Substitutions in a minibinder against a mycobacterial formyltransferase

A loop tryptophan, with a phenylalanine beside it and lysines nearby, marks this site on dTDP-4-amino-4,6-dideoxyglucose formyltransferase from Mycobacterium bovis.

Target sequence: MTILILTDNVHAHALAVDLQARHGDMDVYQSPIGQLPGVPRCDVAERVAEIVERYDLVLSFHCKQRFPAALIDGVRCVNVHPGFNPYNRGWFPQVFSIIDGQKVGVTIHEIDDQLDHGPIIAQRECAIESWDSSGSVYARLMDIERELVLEHFDAIRDGSYTAKSPATEGNLNLKKDFEQLRRLDLNERGTFGHFLNRLRALTHDDFRNAWFVDASGRKVFVRVVLEPEKPAEA

Starting binder, 84 residues: MSKELREAIKPLVFEKMVENGIPVDPENVKHKVEFLADLVIDVLSDPIAEAKSDEEAYQIVRETLDENPDMLQEFLQFSDYGGQ

Predicted structure:
């Protein structure tokens, strides 16, 4: 059993290296788009025949390059996604779930021709608290991702799982949907809860996501800090 | 819009990558240009669709990139934290 792992994410790469150390007989690459220092690159679009011949399984751990149909048809391909499919598929699931109240979590699924869509191997929900931001949910998602992948790895490797398609198509968010959230309209009307959810959904570490334009035409960036009186137990 | 527009936007994205200090590694620059061009087209899909010509659409993209010099680097960073 020879496994190819493709990852463009620093957290997922750390997990991939740990899997390689535990189980052996796997290669870890980033895509041509990735920015991981010192990690060798693999262009899956140019190497389909080689990959299909050499590997029994291809794992996508936050890979930025889409897998071509010839690859998906030629070898078993599995994705790990920090969302709770089919809810808020696509870009930044935790951002949209903070706003709309839909589930977020980690989904391990077979890859088909649609974004975050294929049959589900395993899932685990991540609770969102009223004091969470995008950054704090994402940090827990990375912990859940590691735990879920390690727990199911033998079944994923051996193909001994039962994958099931979701009952619904859910919804899909694109990069433009996130970009539309970033501009805050100072004349927008809504509840205080709505605005708090919008601002905390756009707060992620020191990223300058949310902004408005003031009366002088200056762009002003916004982040929020929310602190519970007593933090929830893990 | 057209395949011709997408092919015109690629050199524009490359030009703005160089101007804004994004590293251009010959081994990988083609993939980064294509990735960024597709994201820019997605983000600007509504004004591009409303444009009266490919030339107007191209100028909308150029003006947007000129007015937002951090945009392309932000797109690379954001795809690292949750945009899979």
């Amino acid at each position: 059993m020879t496994i190819l792992i493709l990852t463009d994410n620093v957290h997922a790469h750390a997990l991939a290296v740990d899997l390689q150390a535990r189980h052996g007989d796997m290669d870890v690459y980033q895509s041509p788009i990735g920015q991981l220092p010192g990690v060798p690159r693999c262009d899956v679009a140019e190497r389909v025949a080689e990959i299909v011949e050499r590997y029994d399984l291809v794992l996508s751990f936050h890979c930025k390059q889409r897998f071509p149909a010839a690859l998906i048809d030629g070898v078993r391909c599995v994705n790990v996604h920090p969302g709770f499919n089919p809810y808020n598929r696509g870009w930044f699931p935790q951002v949209f779930s903070i706003i709309d109240g839909q589930k977020v979590g980690v989904t391990i699924h077979e890859i088909d021709d649609q974004l975050d869509h294929g049959p589900i191997i395993a899932q685990r929900e991540c609770a969102i608290e009223s004091w969470d931001s995008s950054g704090s949910v994402y940090a827990r998602l990375m912990d859940i991702e590691r735990e879920l992948v390690l727990e199911h790895f033998d079944a994923i490797r051996d193909g001994s799982y039962t994958a099931k398609s979701p009952a619904t198509e859910g919804n899909l968010n694109l990069k433009k949907d996130f970009e539309q959230l970033r501009r805050l309209d100072l004349n927008e009307r809504g509840t205080f809860g709505h605005f708090l959810n919008r601002l905390r959904a756009l707060t992620h570490d020191d990223f300058r996501n949310a902004w408005f334009v003031d009366a002088s035409g200056r762009k002003v960036f916004v982040r929020v800090v929310l602190e519970p009186e007593k933090p929830a137990e893990a | 819009m057209s395949k011709e527009l997408r092919e015109a936007i690629k050199p524009l994205v490359f030009e703005k990558m160089v101007e804004n200090g994004i590293p251009v590694d010959p081994e990988n620059v083609k993939h980064k240009v294509e990735f960024l061009a597709d994201l820019v087209i997605d983000v600007l899909s509504d004004p591009i669709a409303e444009a009266k010509s490919d030339e107007e659409a191209y100028q909308i993209v150029r003006e947007t990139l000129d007015e937002n010099p951090d945009m392309l680097q932000e797109f690379l960073q954001f795809s690292d934290y949750g945009g899979q």

Every structure and outcome here comes from a predictive model, with no experimental confirmation. At the start, binder helix 2 runs from target Pro32 and Ile33 past Trp91 to Lys175 and Lys176, while helix 4 sets two aromatic rings against target Phe92 and Phe207. Substitutions always refer to the binder, and each mutant is built on and compared with the current lead.

1. F75E with F78V leaves computed binding about level. Binder Glu75 turns packing on target Lys175 into a salt bridge, but sits near the like charge of Glu179. Binder position 78 leaves target Phe92, Phe178 and Phe207 for Val10, Gln35 and Leu36. Gains and losses may cancel, and the starting design remains the current lead.

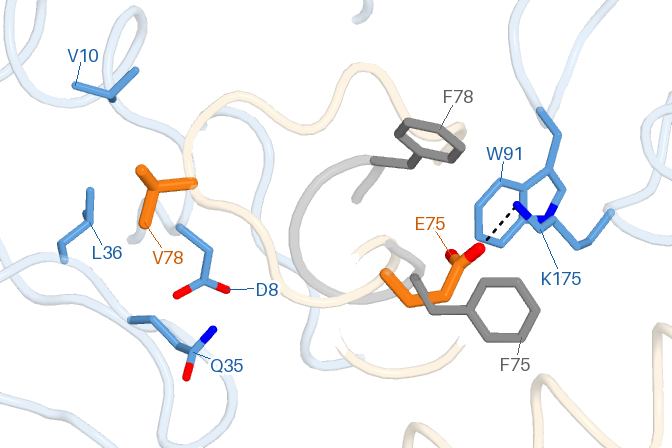
F78V and F75E near target Val10, Gln35 and Lys175, with the old binder laid onto the new pose (old side chains gray, new orange, target blue). Each close-up shows one of several predicted models, with close polar atoms joined by dashes; the text counts only contacts that most of the models share.

2. F78W with Y81Q is slightly inferior by the score. Binder Trp78 reaches target Trp91 and Lys175 but leaves Phe207. Binder Gln81 keeps the tyrosine's packing partners and hydrogen-bonds to target Asn209. Losses elsewhere, including binder Leu39 against target Trp91, may outweigh these additions.

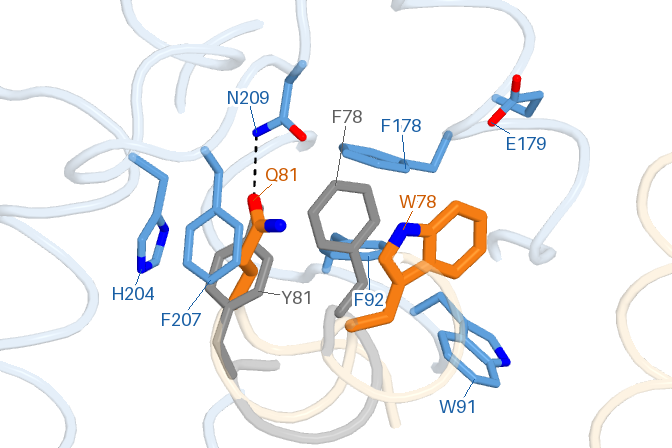
Y81Q and F78W among target Trp91, Phe92, Phe207 and Asn209.

3. With S45E, Y81F and Q84K, the modelled interaction gets weaker. Binder Glu45 and Lys84 form salt bridges to target Lys176 and Asp205, and binder Phe81 packs more widely. However, the binder's last residue abandons target His62 and Cys63, and its Asp80 loses a backbone bond to target Asn9. The new charge pairs apparently fail to compensate.

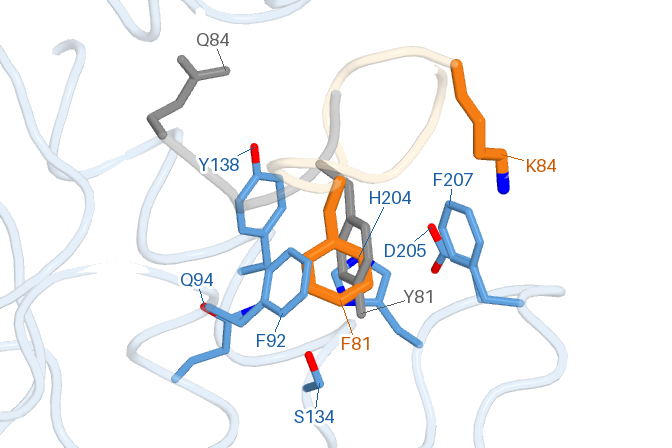
Y81F and Q84K with target Phe92, Tyr138, Asp205 and Phe207.

4. D42E with Q77R nudges computed binding up slightly. In helix 2, the longer Glu42 keeps the hydrogen bond to the backbone of target Lys176, adds one to that of Lys175 and rests against Leu174. In helix 4, where glutamine only grazes target Phe207, binder Arg77 lies against the ring and pairs with target Asp206. Either could help, and both carry forward.

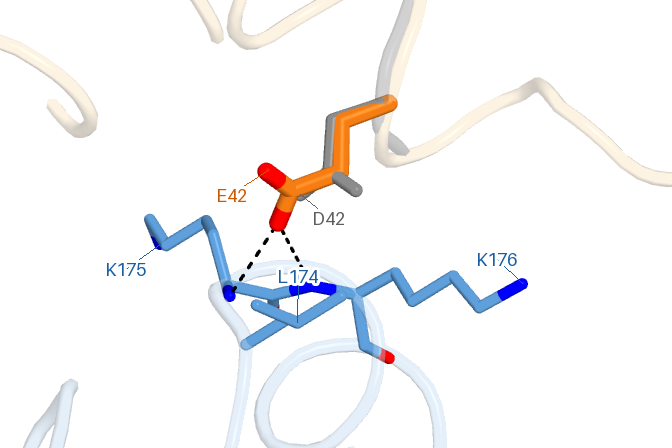
D42E beside target Leu174, Lys175 and Lys176.

5. E63R with Q84V makes no real difference to the score. Position 63, in binder helix 3, has no lasting target contact with either charge. Binder Val84 replaces a loosely placed glutamine and meets target Trp91 and Leu115, without evident benefit. Neither is kept.

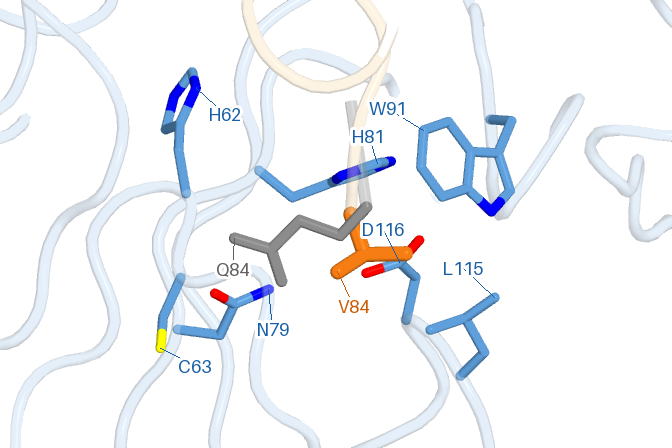
Q84V near target His81, Trp91, Leu115 and Asp116.

6. The mutant with R77Y and Q84N is more likely to bind, by the model, and becomes the current lead. Binder position 77 gives up target Asp206 and Phe207 to lie against Gln35. The binder's shorter terminal residue, Asn84, gains a hydrogen bond from its backbone to target His81. A better-seated tail is plausible, though the two substitutions are not separated.

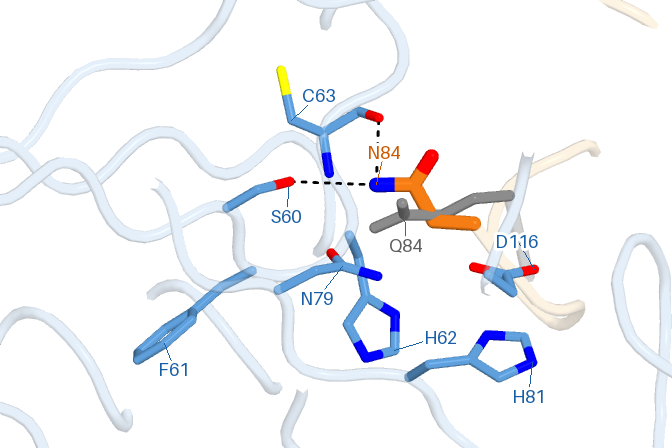
Q84N near target His62, Asn79, His81 and Asp116.

7. Computed binding goes down with F75Y, Y77R and N84V. Binder Tyr75 keeps target Lys175 but loses Glu179, while binder Arg77 recovers target Asp206 and Phe207. The terminal valine retains the backbone bond to target His81 and touches His62 and Cys63. Binder Phe78 comes off target Phe207, one possible cost.

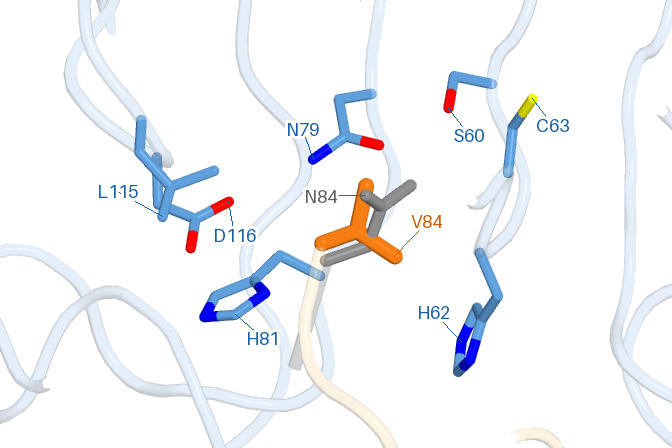
N84V with target His62, Cys63 and His81.

8. Y77R and N84V alone are also inferior by the score, so the preceding drop does not require F75Y. The arginine again pairs with target Asp206, and the valine holds its backbone bond to target His81 while nestling against Gly90, Leu115 and Asp116. These contacts do not explain the decline.

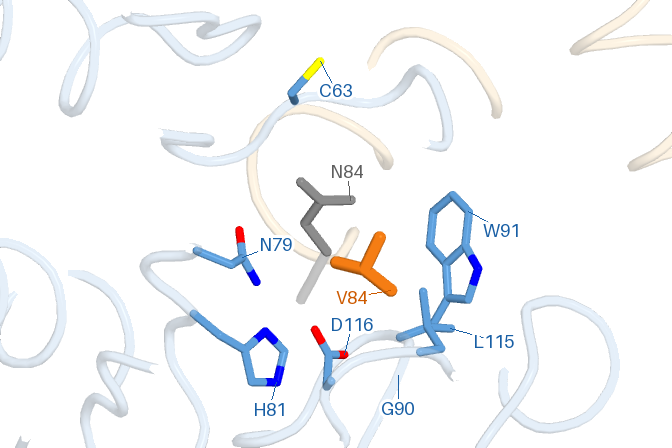
N84V with target His81, Gly90, Leu115 and Asp116.

9. After N28T and Y77Q, the modelled interaction is about as strong as before. Thr28, in a binder loop, keeps target Arg41 and adds Pro32, while binder Gln77 only brushes target Gln35. The ring at 77 therefore seems dispensable, but the current lead stands.

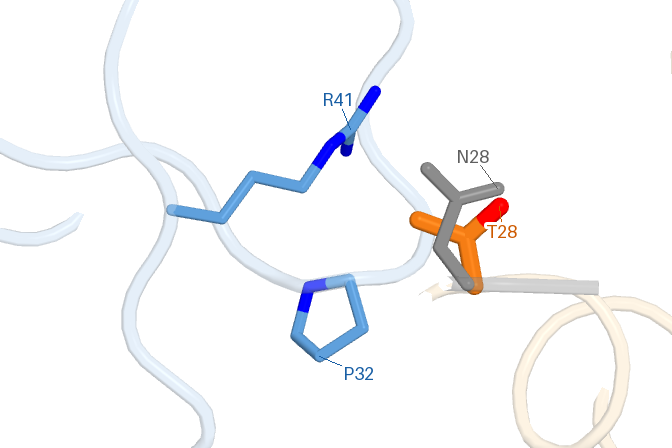
N28T beside target Pro32 and Arg41.

10. A37V with D80G makes the design less likely to bind, by the model. Binder position 37 has no stable target contact before or after. Binder position 80 keeps its backbone bond to target Tyr138 but loses the one to Asn9. Glycine may loosen helix 4, or the branched valine may sit poorly in helix 2.

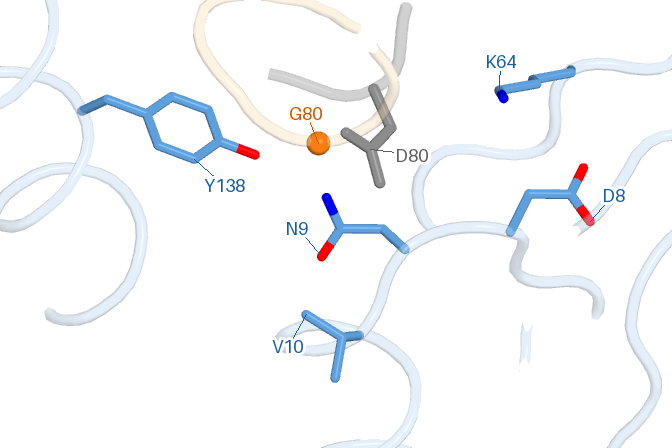
D80G near target Asn9, Lys64 and Tyr138.

11. With F75Y, Y77R and F78Q, the modelled interaction gets stronger, and all three enter the current lead. Where binder Phe78 touches only target Phe207, glutamine also meets Phe92 and hydrogen-bonds to Lys175 and Asn209. An amide plausibly suits this aromatic patch with its polar rim. Binder Tyr75 packs as the phenylalanine does, and the arginine regains target Asp206. Further along, binder Asp80 pairs with target Lys64, and binder Gly82 bonds backbone to backbone with target Phe92.

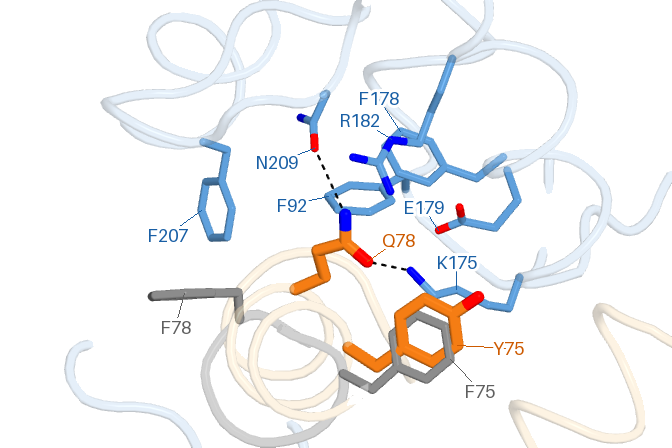
F78Q and F75Y among target Phe92, Lys175, Glu179, Phe207 and Asn209.

12. L39D with S79Q sends computed binding down. Binder Asp39 gains a salt bridge to target Lys175 but lacks the leucine's contact with Trp91. Binder Gln79 also leaves that tryptophan, and trades the serine's hydrogen bond to target Lys64 for one to the backbone of Ile33. Uncovering the indole ring is a likely cost.

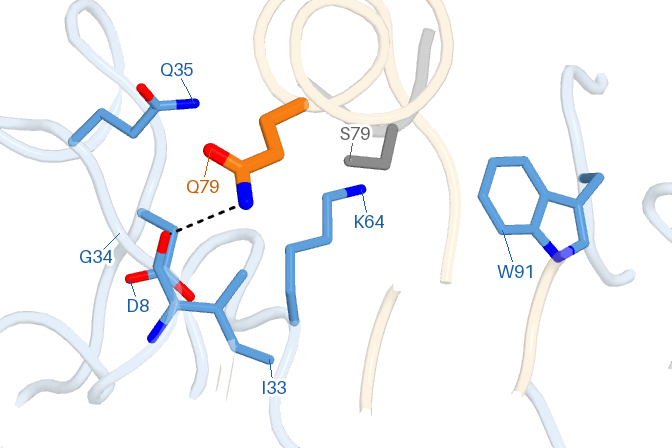
S79Q near target Ile33, Lys64 and Trp91.

13. N28Y with R77V roughly ties the current lead by the score and is not kept. Binder Tyr28 touches target Pro32 and Arg41, as the asparagine does. Binder Val77 stays against target Phe207 without the salt bridge to Asp206, which suggests that this charge pair is not essential.

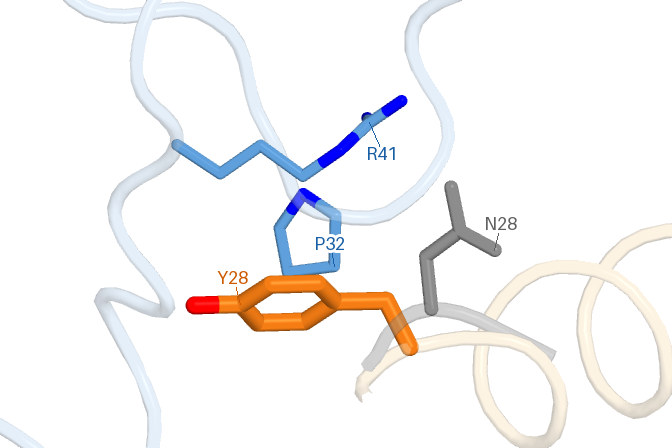
N28Y beside target Pro32 and Arg41.

14. Computed binding holds steady with F35Y and Y75F, and the current lead stays. The binder's ring at 35 still lies on target Ile33 and Lys64, and its ring at 75 on target Lys175 and Glu179. The hydroxyl appears to matter little at either position.

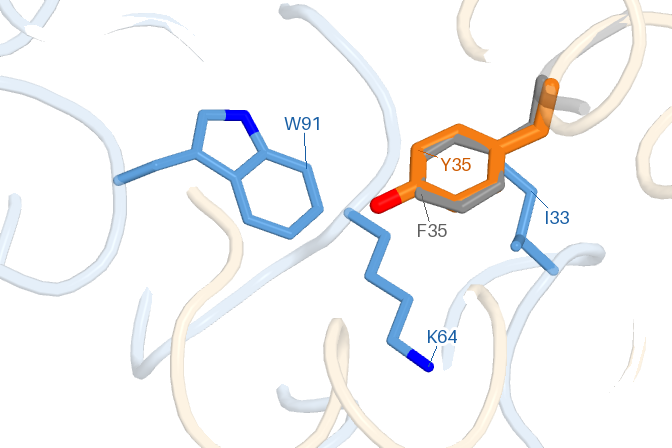
F35Y with target Ile33, Lys64 and Trp91.

15. The mutant with F35W and E42G is about as likely to bind, by the model, and is set aside. The binder's larger Trp35 extends to target Trp91, whereas its Gly42 forfeits the glutamate's hydrogen bonds to the backbone of target Lys175 and Lys176. The effects may offset each other, or both may be small.

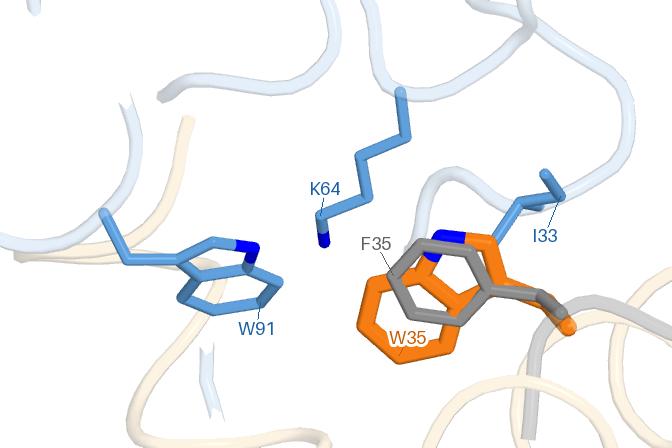
F35W with target Ile33, Lys64 and Trp91.

16. Y75F with N84V leaves the modelled interaction essentially unchanged, and neither carries forward. Binder position 75 keeps its partners. Binder Asn84 hydrogen-bonds to target His81 and Asp116, whereas valine bonds through its backbone to target Asn79 and His81 and leans on Leu115. In this background, the tail seems to accept either residue.

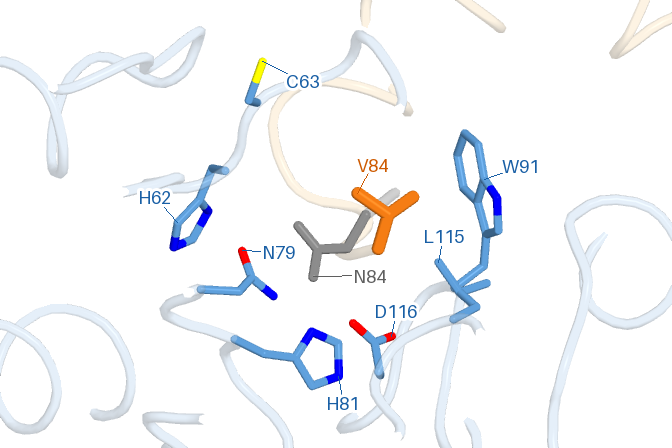
N84V near target Asn79, His81, Leu115 and Asp116.

17. D80H with G83L is inferior by the score. Binder position 80 loses target Asn9 and the Lys64 salt bridge, moving to Val10, Gln35 and Leu36. Unlike the nearly free glycine, binder Leu83 settles on target Phe92, His204 and Phe207, while binder Gln78 loses target Phe92 and Asn209. The leucine may be competing with the glutamine for one patch.

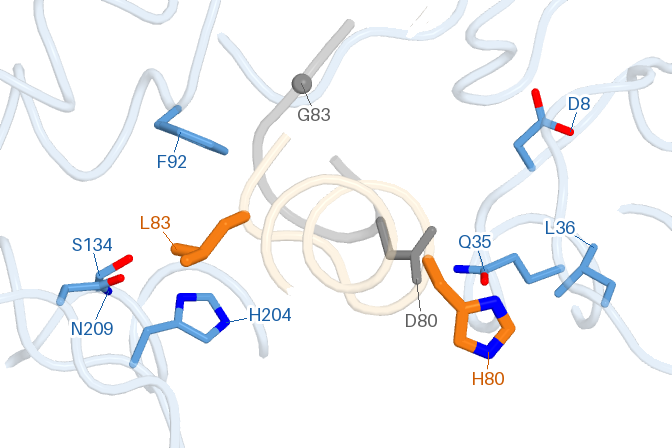
D80H and G83L among target Gln35, Leu36, Phe92, His204 and Asn209.

18. With H31W and L39Y, computed binding goes down sharply. Binder Trp31 keeps target Pro32 and the hydrogen bond to Asp43, but no longer packs against that aspartate. Binder Tyr39 leaves target Trp91 for Glu179, and binder Asn28 comes off target Pro32 and Arg41. Two bulkier side chains may unseat helix 2, though their shares are unknown.

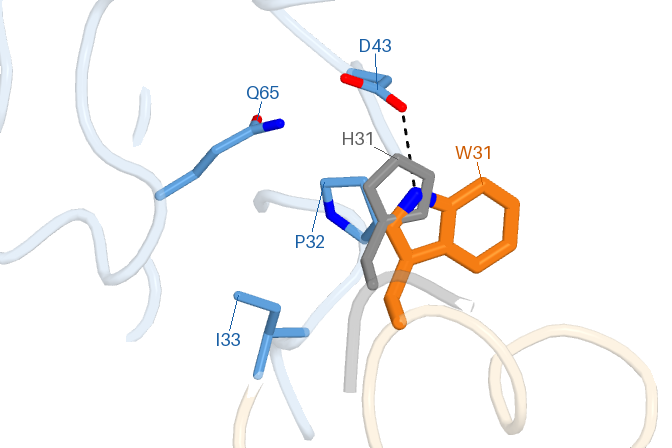
H31W near target Pro32, Ile33, Asp43 and Gln65.

The best design overall is mutant 11, which carries D42E, F75Y, Q77R, F78Q and Q84N. It is far superior to the start by the score, and its interface is predicted with confidence.

Final sequence: MSKELREAIKPLVFEKMVENGIPVDPENVKHKVEFLADLVIEVLSDPIAEAKSDEEAYQIVRETLDENPDMLQEYLRQSDYGGN

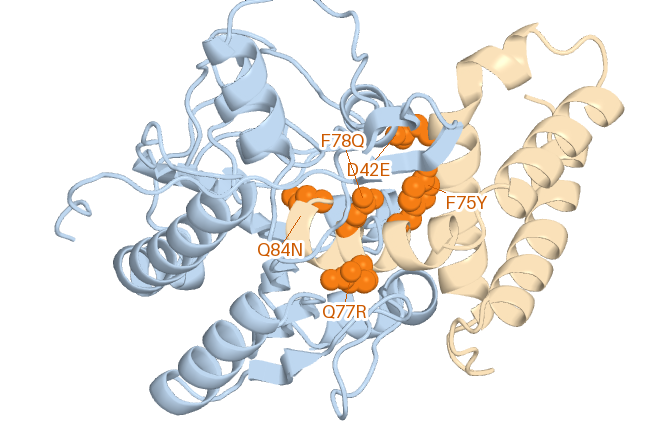
The final complex, with the target pale blue, the binder pale orange and side chains that differ from the start as orange spheres.

The predictions favor two helices that cover the target's aromatic residues and hydrogen-bond to their polar neighbors. On binder helix 2, that means histidine at 31 by target Asp43, an aromatic ring at 35 on target Ile33 and Lys64, and leucine at 39 on target Trp91. Glutamate at binder position 42 reaches the backbone of target Lys175 and Lys176, although glycine is tolerated alongside F35W.

On binder helix 4, they favor phenylalanine or tyrosine at 75, glutamine at 78 by target Phe92 and Phe207, a small serine at 79 and aspartate at 80 for target Lys64, and tyrosine at 81. The preferred tail keeps its glycines and ends in asparagine, with valine acceptable in some backgrounds. Binder positions 28 and 77 are permissive.

The changes to avoid, each seen only in combination, are added bulk at binder positions 31, 39 and 83, loss of the aspartate at 80, and replacements at 39 and 79 that give up target Trp91, even in exchange for a salt bridge.